# A nanobody against a WbqC family protein, one mutation at a time

The target is a WbqC family protein from a Flavobacteriales bacterium, possibly just one domain of it.

Target sequence: MNSIVATLPYGGSITLWAYMVQATHVILEKHDHYQKQTQRNRLYIHGANGKLLLSIPVKHLGKEGHQHYKDVQIDNSFSWQGQHWKSLEAAYRSSPYFEFYEDEIEFIFQKRFTNLYAFNNTFFKIIQGLLGVSFELSFTQSYDKEVGHHDIRPQQEVKSNPTVAEVSYTQVFADKHGFIPNLSVLDLLFNKGPESLYLLRNCSLSK

The binder is a 113-residue nanobody, numbered sequentially rather than by an antibody scheme.

Starting sequence: QVQLQESGGGLVQAGGSLRLSCAASGNISKFNLMGWYRQAPGKEREFVAAILNSGKGPYADSVKGRFTISRDNAKNTVYLQMNSLKPEDTAVYYCASEGFLYWGQGTQVTVSS

Predicted structure:
């Protein structure tokens, strides 16, 4: 059995999904503290002008204390769901597979969420379903710095030198900007569709 | 574990039709994505069609407009309706779930001139 521990992301990078689909058991961290400028509220896509960051706005603590990631509230005073969906549509409508996945992905950008972890968990399950992958999924019961499983969480931190999955495919705007590696798994899904899982399972994860 | 069994293959003349079925031993509603792949002798296995629980799914360019994939989750069955068959459609057709992790033994489709 191959088990990994990972931080629950906004969408998730190709590299993270490669780790997860090559594992048999994925354990999502639920008791970590929220860290700004991480995959927890950020994902990257390949827009017409190159690499584009989509960032979920979150409510700030009144004090500089740490808050648990599972308790973070989304700042819905911003129209972020509409803006993120518009960005995804603009980036990927001309891709081979966008039209087949758009209704299910658009769904999460139309449903109101107040809790960041709940939004990300729902999005994770949608992406899992679109990839068609089965793995055992569970959540940590407490935060432990050292775990008995393959720990991906350090690679998801701000100051990391992450492994990058070696996945090659044609991107919509690659003729303008070249290939941009390790974007959101949505970039792979919209460009490769049903072949995405195969590519993730068979790619090299070196570091 | 889920087992997949394809049926409905056979010999057909060009321009004809066949309907392939894929019966599963378990509940296929757990697999949001189901699909059909094919492999001709001496060639790599290639994607044909896939279908989500929503009923939507992409097709390979070579089969668009001629093939229709469908699923009946209550009967644990996936279908591939193949119309206007061409000799280049000759292959073993495999039903698959979860990409390539689970699939059947295949059913032979032979299209004669």
């Amino acid at each position: 059995m191959n088990s990994i521990v990972a931080t629950l992301p906004y969408g998730g990078s190709i590299t993270l999904w490669a780790y997860m689909v090559q594992a048999t058991h994925v354990i999502l961290e639920k008791h970590d503290h929220y860290q700004k400028q991480t995959q927890r509220n950020r994902l990257y896509i390949h827009g017409a002008n190159g690499k584009l960051l989509l960032s979920i706005p979150v409510k700030h603590l009144g004090k500089e204390g740490h808050q648990h990631y599972k308790d973070v509230q989304i700042d819905n005073s911003f129209s972020w769901q509409g803006q993120h969906w518009k960005s995804l549509e603009a980036a990927y409508r001309s891709s081979p597979y966008f039209e087949f996945y758009e209704d299910e992905i658009e769904f999460i950008f139309q449903k109101r969420f107040t809790n960041l972890y709940a939004f990300n968990n729902t999005f994770f399950k949608i992406i899992q379903g679109l990839l068609g992958v089965s793995f055992e999924l569970s959540f940590t019961q407490s935060y432990d710095k050292e775990v008995g499983h393959h720990d991906i969480r350090p690679q998801q931190e701000v100051k990391s030198n992450p492994t990058v999955a070696e996945v090659s495919y044609t991107q919509v705007f690659a003729d303008k900007h070249g290939f941009i590696p390790n974007l959101s798994v949505l970039d792979l899904l919209f460009n490769k569709g049903p072949e995405s899982l195969y590519l993730l399972r068979n790619c090299s994860l070196s570091k | 574990q889920v087992q997949l069994q394809e049926s409905g293959g056979g010999l057909v003349q060009a321009g004809g039709s066949l309907r392939l079925s894929c019966a599963a031993s378990g509940n296929i509603s757990k697999f949001n994505l189901m699909g059909w792949y094919r492999q001709a002798p001496g060639k790599e296995r290639e994607f044909v069609a896939a279908i989500l629980n929503s009923g939507k799914g992409p097709y390979a360019d070579s089969v668009k407009g001629r093939f229709t994939i469908s699923r009946d989750n209550a009967k644990n069955t996936v279908y591939l309706q193949m119309n206007s068959l061409k000799p280049e459609d000759t292959a073993v057709y495999y039903c698959a779930s979860e990409g390539f992790l689970y699939w059947g033994q295949g059913t032979q489709v032979t299209v004669s001139s």

The site on the target spans three stretches of helix and loop: Tyr97 to Glu104, Gly129 to Ser134, and Pro194 to Arg201. The nanobody meets it with its three binding loops (CDR1, CDR2 and CDR3) and part of its framework.

Every structure and outcome here is a computed prediction, and none has been checked in the laboratory. Each variant makes one mutation in the incumbent, meaning the best binder so far, and is compared with it.

## 1. Glu98 to Lys

The binder's Glu98, in CDR3, lies against the target's Gly132, Val133 and Ser134. It hydrogen-bonds to Ser134 and holds Arg201 through a salt bridge and a backbone hydrogen bond.

With Lys here, binding to the target is predicted to be lower, and the variant cannot be placed reliably. Lys probably forfeits the salt bridge and the side-chain hydrogen bonds that Glu accepts. The starting design remains the incumbent.

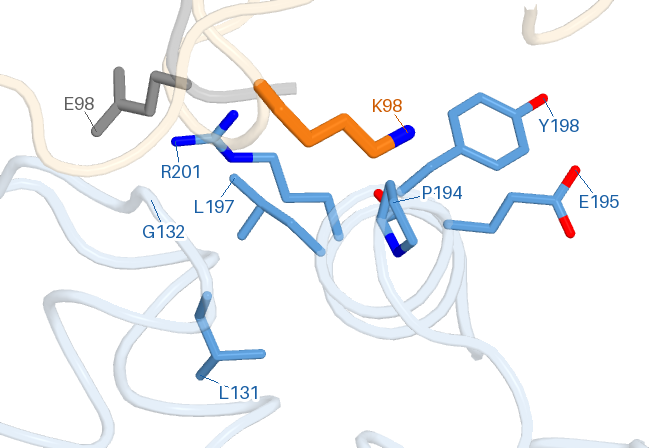
Glu98 to Lys, laid onto the earlier pose near the target's Gly132 and Arg201, with the old side chain gray, the new one orange and target residues blue. Throughout, dashed lines are the polar contacts of just the one model drawn; a bond that most other predictions lack is treated as absent in the text.

## 2. Ala50 to Ser

The binder's Ala50, in CDR2, rests against the target's Pro194.

For the Ser variant, we'd expect binding to be weaker than the incumbent's. No dependable binding position emerges. A plausible reason is that the nonpolar proline ring suits a methyl group better than a hydroxyl, which needs a hydrogen-bonding partner. Ala50 stays.

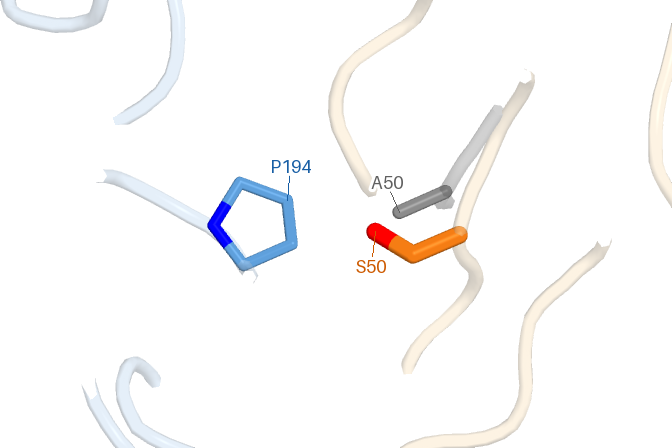
Ala50 to Ser beside the target's Pro194.

## 3. Phe100 to Arg

The binder's Phe100, in CDR3, leans on the target's Tyr198.

For this mutation, the model expects binding to rise sharply. Arg keeps the Tyr198 contact and adds a salt bridge to the target's Glu195, which also gains a hydrogen bond from the binder's framework Tyr37. Arg likely suits the spot because it can lie along an aromatic ring while delivering a positive charge to the neighboring acid. This variant becomes the incumbent.

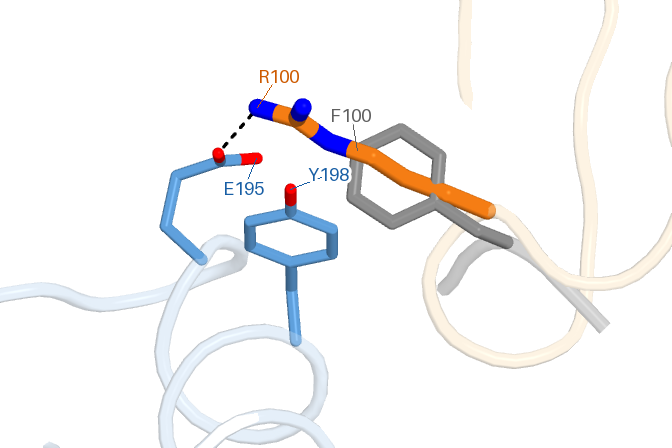
Phe100 to Arg with the target's Glu195 and Tyr198.

## 4. Arg100 to Asn

The binder's newly installed Arg100 engages the target's Glu195 and Tyr198.

Asn sends predicted affinity far down, and the complex has no trustworthy arrangement. Short and neutral, Asn cannot form the salt bridge and probably offers Tyr198 little surface. Arg100 is kept.

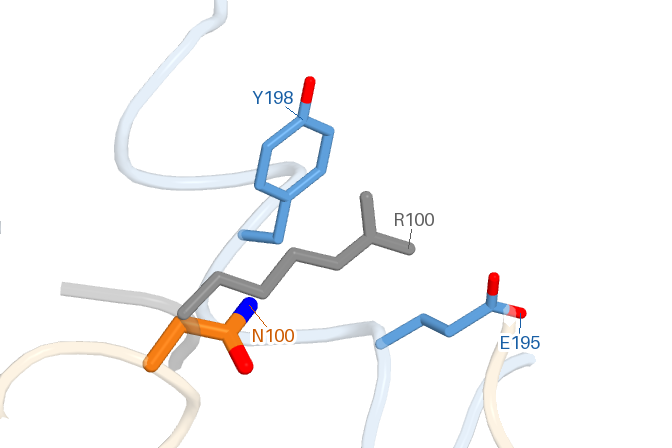
Arg100 to Asn near the target's Glu195 and Tyr198.

## 5. Gly99 to Ser

The binder's Gly99, in CDR3, only grazes the target's Leu197, Tyr198 and Arg201.

With Ser, predicted binding to the target is lower. Only a faint contact with Leu197 remains. Glycine may matter because it takes up so little room, or because it permits backbone angles that other residues resist. Gly99 stays.

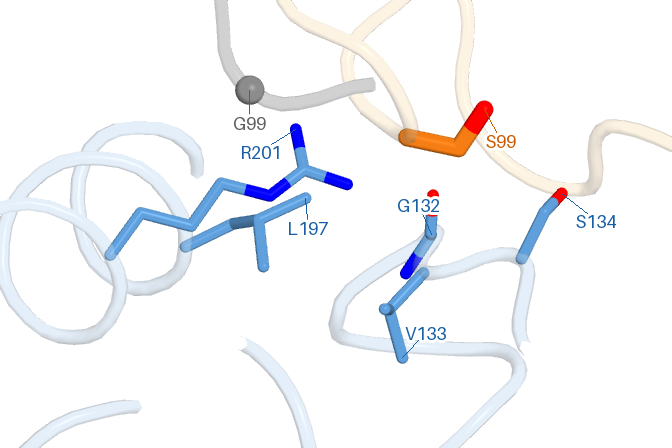
Gly99 to Ser near the target's Leu197 and Arg201, with the old binder laid onto the new pose.

## 6. Tyr59 to Arg

The binder's Tyr59, in CDR2, brushes the target's Phe100.

For the Arg variant, we'd expect binding about on par with the incumbent's. Arg lightly touches the target's Tyr97 and Phe100. In the binder's framework, Tyr37 and Phe47 settle against the target's Glu195, and Phe47 also reaches Tyr97. These extra contacts bring no clear gain, and position 59 seems peripheral. The incumbent keeps Tyr59.

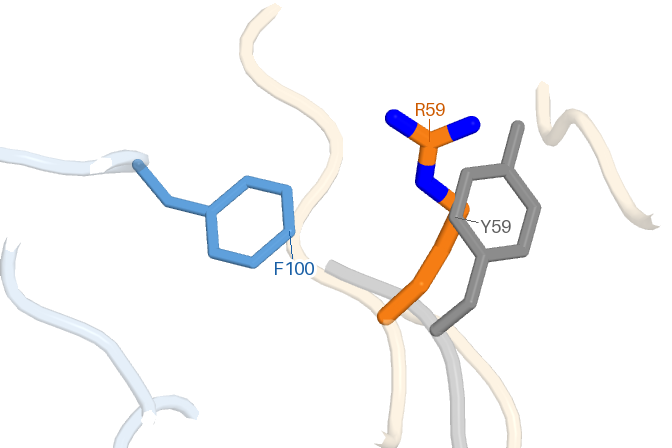
Tyr59 to Arg beside the target's Phe100.

## 7. Glu98 to Val

In the incumbent, the binder's Glu98 still lies against the target's Val133 and Ser134 and keeps its polar bonds to Ser134 and Arg201.

For Val, the model expects binding to fall steeply, and it finds no convincing placement. Since neutral Val loses out as well as positive Lys, charge repulsion cannot be the whole explanation. More likely the site depends on the carboxylate itself. Glu98 is retained.

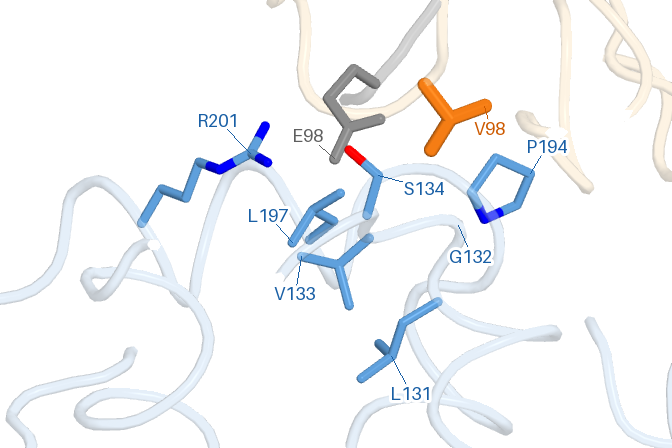
Glu98 to Val, laid onto the earlier pose near the target's Val133, Ser134 and Arg201.

## 8. Asn32 to Asp

The binder's Asn32, in CDR1, sits against the target's Gly129 and hydrogen-bonds to its backbone.

Predicted affinity goes down with Asp, which merely skims the target's Gly132. The binder's Glu98 also loses its contact with the target's Val133 and its bond to the Ser134 backbone. Asn can donate a hydrogen bond to a backbone carbonyl and charged Asp cannot, which may explain the loss despite their similar shapes. Asn32 stays.

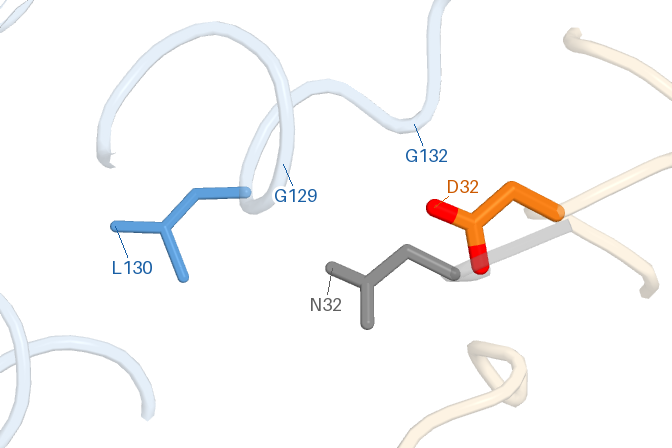
Asn32 to Asp near the target's Gly129, Leu130 and Gly132.

## 9. Gly99 to Gln

The binder's Gly99 makes only glancing contact with the target's Leu197, Tyr198 and Arg201.

With Gln, binding to the target is predicted to be much lower, and how the variant would sit is uncertain. The penalty exceeds that for the smaller Ser, which suggests crowding between the binder's Glu98 and Arg100 contacts. The incumbent is unchanged.

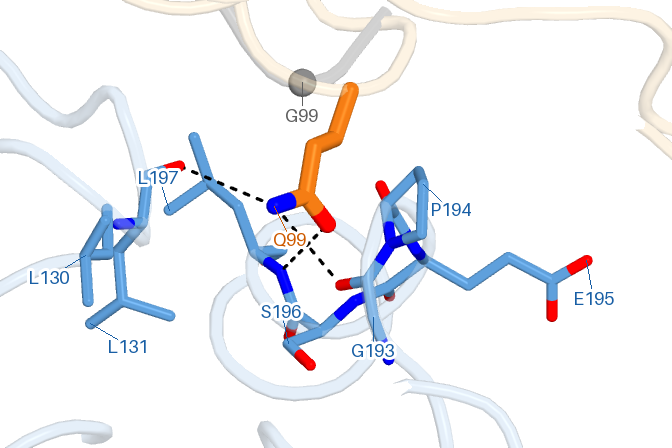
Gly99 to Gln near the target's Leu130, Pro194 and Leu197.

## 10. Pro58 to Ala

The binder's Pro58, in CDR2, nestles against the target's Tyr97, Phe100 and Pro194.

For the Ala variant, we'd expect binding to be far stronger than the incumbent's. Ala gives up Pro194 but keeps both aromatic contacts. The binder's Leu33 and Leu52 now reach the target's Phe100, and its Phe47 meets Glu195. Removing the rigid ring may let neighboring side chains close around the target's Phe100. This variant becomes the incumbent, carrying both Ala58 and Arg100.

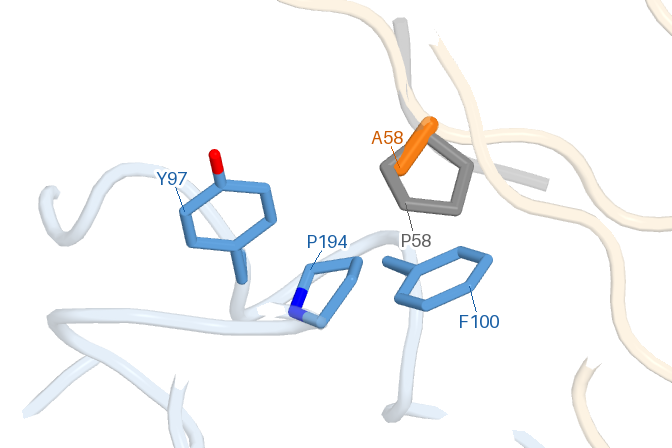
Pro58 to Ala with the target's Tyr97, Phe100 and Pro194.

## 11. Leu101 to Ile

The binder's Leu101, in CDR3, lies alongside the target's Arg201.

For Ile, the model expects binding to fall. Ile also touches Arg201, so the contacts do not explain the difference, though branching closer to the backbone could alter the fit. Leu101 stays.

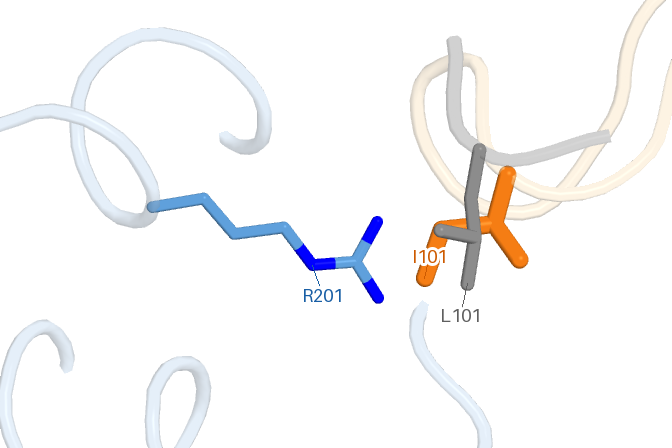
Leu101 to Ile beside the target's Arg201.

## 12. Lys56 to Tyr

The binder's Lys56, in CDR2, began with a salt bridge to the target's Asp103. In the incumbent it instead hydrogen-bonds to the backbone of the target's Glu99 and rests against its Phe100.

Tyr brings a large drop in predicted affinity, with no reliable picture of the complex. A stiff ring probably cannot mimic a flexible, positively charged chain that both runs past Phe100 and reaches the backbone in this acidic region. Lys56 is kept.

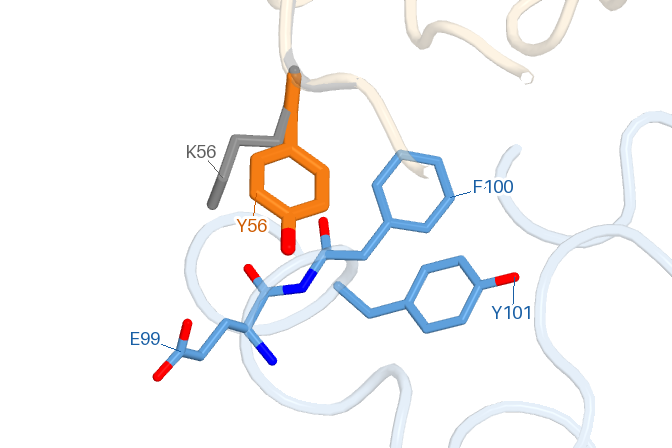
Lys56 to Tyr, laid onto the earlier pose near the target's Glu99, Phe100 and Tyr101.

## 13. Gly57 to Glu

The binder's Gly57, in CDR2, has only slight contact with the target's Phe100.

With Glu, predicted binding to the target is lower. The slight contact persists, but the binder's Tyr37 loses its hydrogen bond to the target's Glu195. Negative charge may be unwelcome near the target's acidic residues, although no direct contact shows this. Gly57 stays.

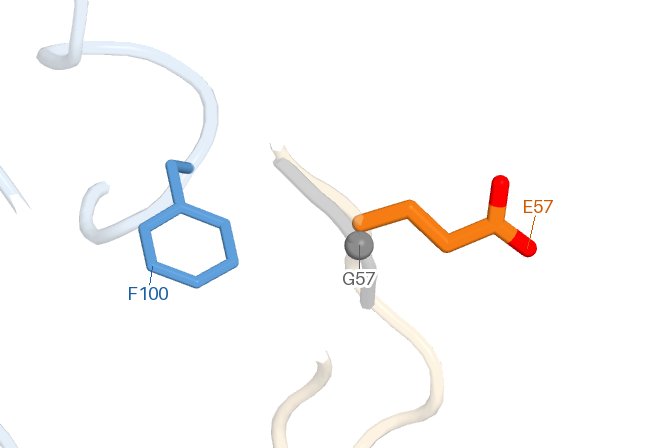
Gly57 to Glu beside the target's Phe100.

## 14. Leu52 to Val

The binder's Leu52, in CDR2, spans the target's Phe100 and Leu130.

For the Val variant, we'd expect binding to be much weaker than the incumbent's. Val reaches only Phe100, and the nanobody sits differently. Its Asn32 lets go of the target's Gly129, and its Leu33 leaves Pro194. Val is just one carbon smaller, but that reach appears necessary to bridge the two hydrophobic residues. Leu52 is retained.

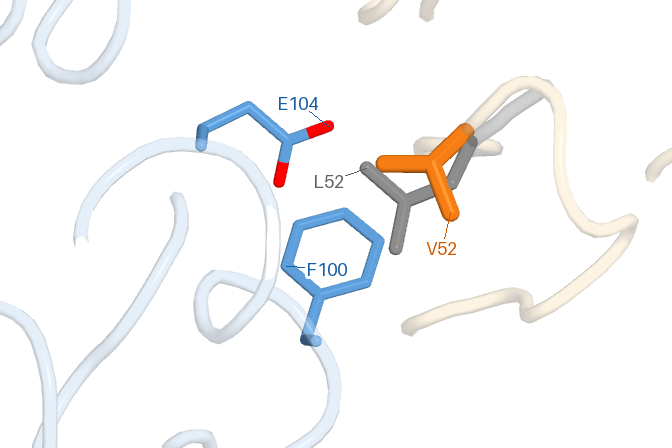
Leu52 to Val near the target's Phe100 and Glu104, with the old binder laid onto the new pose.

## 15. Arg100 to Val

The binder's Arg100 pairs with the target's Glu195 and lies against Tyr198.

For Val, the model expects binding to fall. Val makes no lasting contact with the target, and the binder's Tyr37 loses its bond to Glu195. New contacts from the binder's Asn32 to the target's Glu104, and from its Glu98 to Gly132, do not compensate. Like Asn, Val seems to lack both the length and the charge. Arg100 stays.

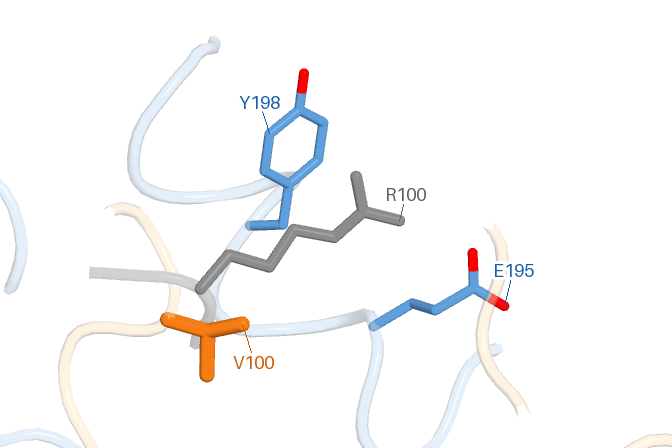
Arg100 to Val near the target's Glu195 and Tyr198.

## 16. Leu101 to Trp

The binder's Leu101 has one main partner, the target's Arg201.

Predicted affinity goes down with Trp. It keeps the Arg201 contact, but three hydrogen bonds from binder to target disappear: Asn32 to Gly129, Tyr37 to Glu195, and the Glu98 backbone to Arg201. Instead, the binder's Asn32 bonds to the target's Glu104 and its Leu33 meets Gly132. The bulky ring may nudge the interface out of register. Leu101 is kept.

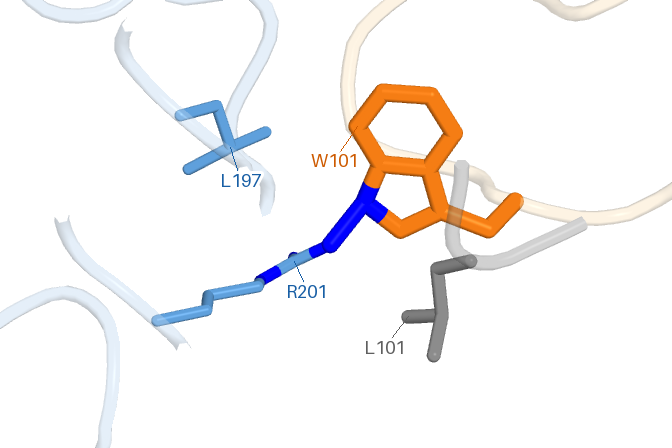
Leu101 to Trp with the target's Leu197 and Arg201.

## 17. Gly99 to Leu

The binder's Gly99 now sits in loose contact with the target's Gly132, Leu197, Tyr198 and Arg201.

With Leu, binding to the target is predicted to be much lower. Leu's backbone hydrogen-bonds to Arg201, and the binder's Asn32 trades the target's Gly129 for Glu104. The binder's Leu33 loses the target's Pro194, and its Tyr37 loses Glu195. Polar and nonpolar replacements both fare poorly, so size or backbone shape is the likely problem. Gly99 stays.

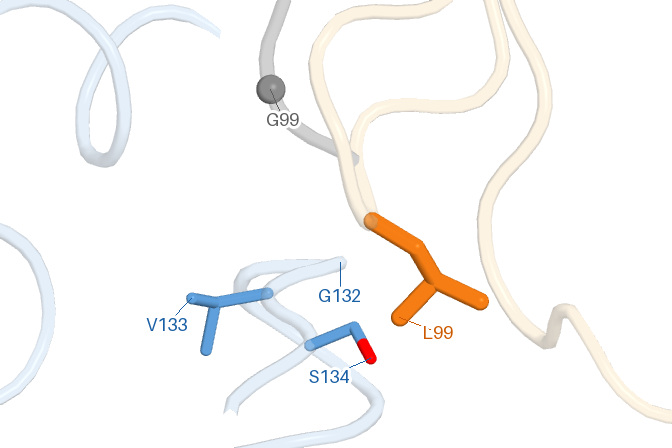
Gly99 to Leu near the target's Gly132, Val133 and Ser134, with the old binder laid onto the new pose.

## 18. Gly57 to Pro

The binder's Gly57 lies just within reach of the target's Phe100.

For the Pro variant, we'd expect binding to roughly match the incumbent's. Pro grazes Phe100 too, and the binder's Tyr37 adds a close contact with the target's Glu195. Tolerance of rigid Pro suggests that glycine's flexibility is not essential here, which fits charge or length being the trouble with Glu. The incumbent keeps Gly57.

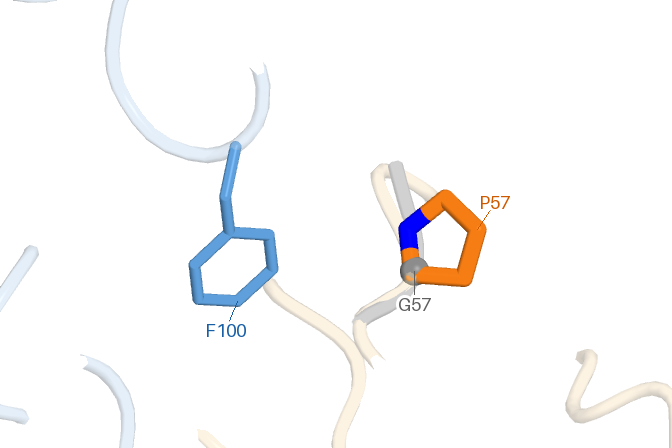
Gly57 to Pro beside the target's Phe100.

## What this target wants from a binder

The best design is variant 10, which carries Phe100 to Arg and Pro58 to Ala. It is predicted to bind far better than the starting nanobody, and its interface is modelled with confidence.

Final sequence: QVQLQESGGGLVQAGGSLRLSCAASGNISKFNLMGWYRQAPGKEREFVAAILNSGKGAYADSVKGRFTISRDNAKNTVYLQMNSLKPEDTAVYYCASEGRLYWGQGTQVTVSS

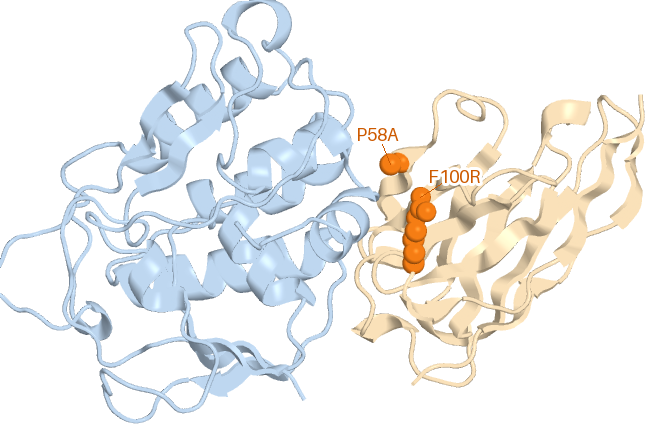
The final complex, with the target pale blue, the binder pale orange and the mutated Ala58 and Arg100 side chains as orange spheres.

The predictions favor two opposite charges in CDR3: the binder's Glu98 for the target's Ser134 and Arg201, and its Arg100 for Glu195 and Tyr198. The binder's Tyr37 supports the Glu195 contact. Gly fares best at binder position 99, and Leu at 101 against the target's Arg201.

They also favor closely fitted nonpolar residues. The binder's Leu52 spans the target's Phe100 and Leu130, a small Ala58 meets Tyr97 and Phe100, and Ala50 rests on Pro194, as do the unmutated Leu33 and Phe47. Hydrogen-bond donors complete the interface, with the binder's Asn32 and Lys56 reaching the target's backbone at Gly129 and Glu99 respectively.

In the binder, the predictions argue against removing either CDR3 charge, adding a side chain at 99, reshaping Leu101 or shortening Leu52. They also disfavor a hydroxyl at 50, a Tyr ring at 56, and acids at 32 or 57. Pro at 57 and Arg at 59 appear tolerated but offer no predicted gain.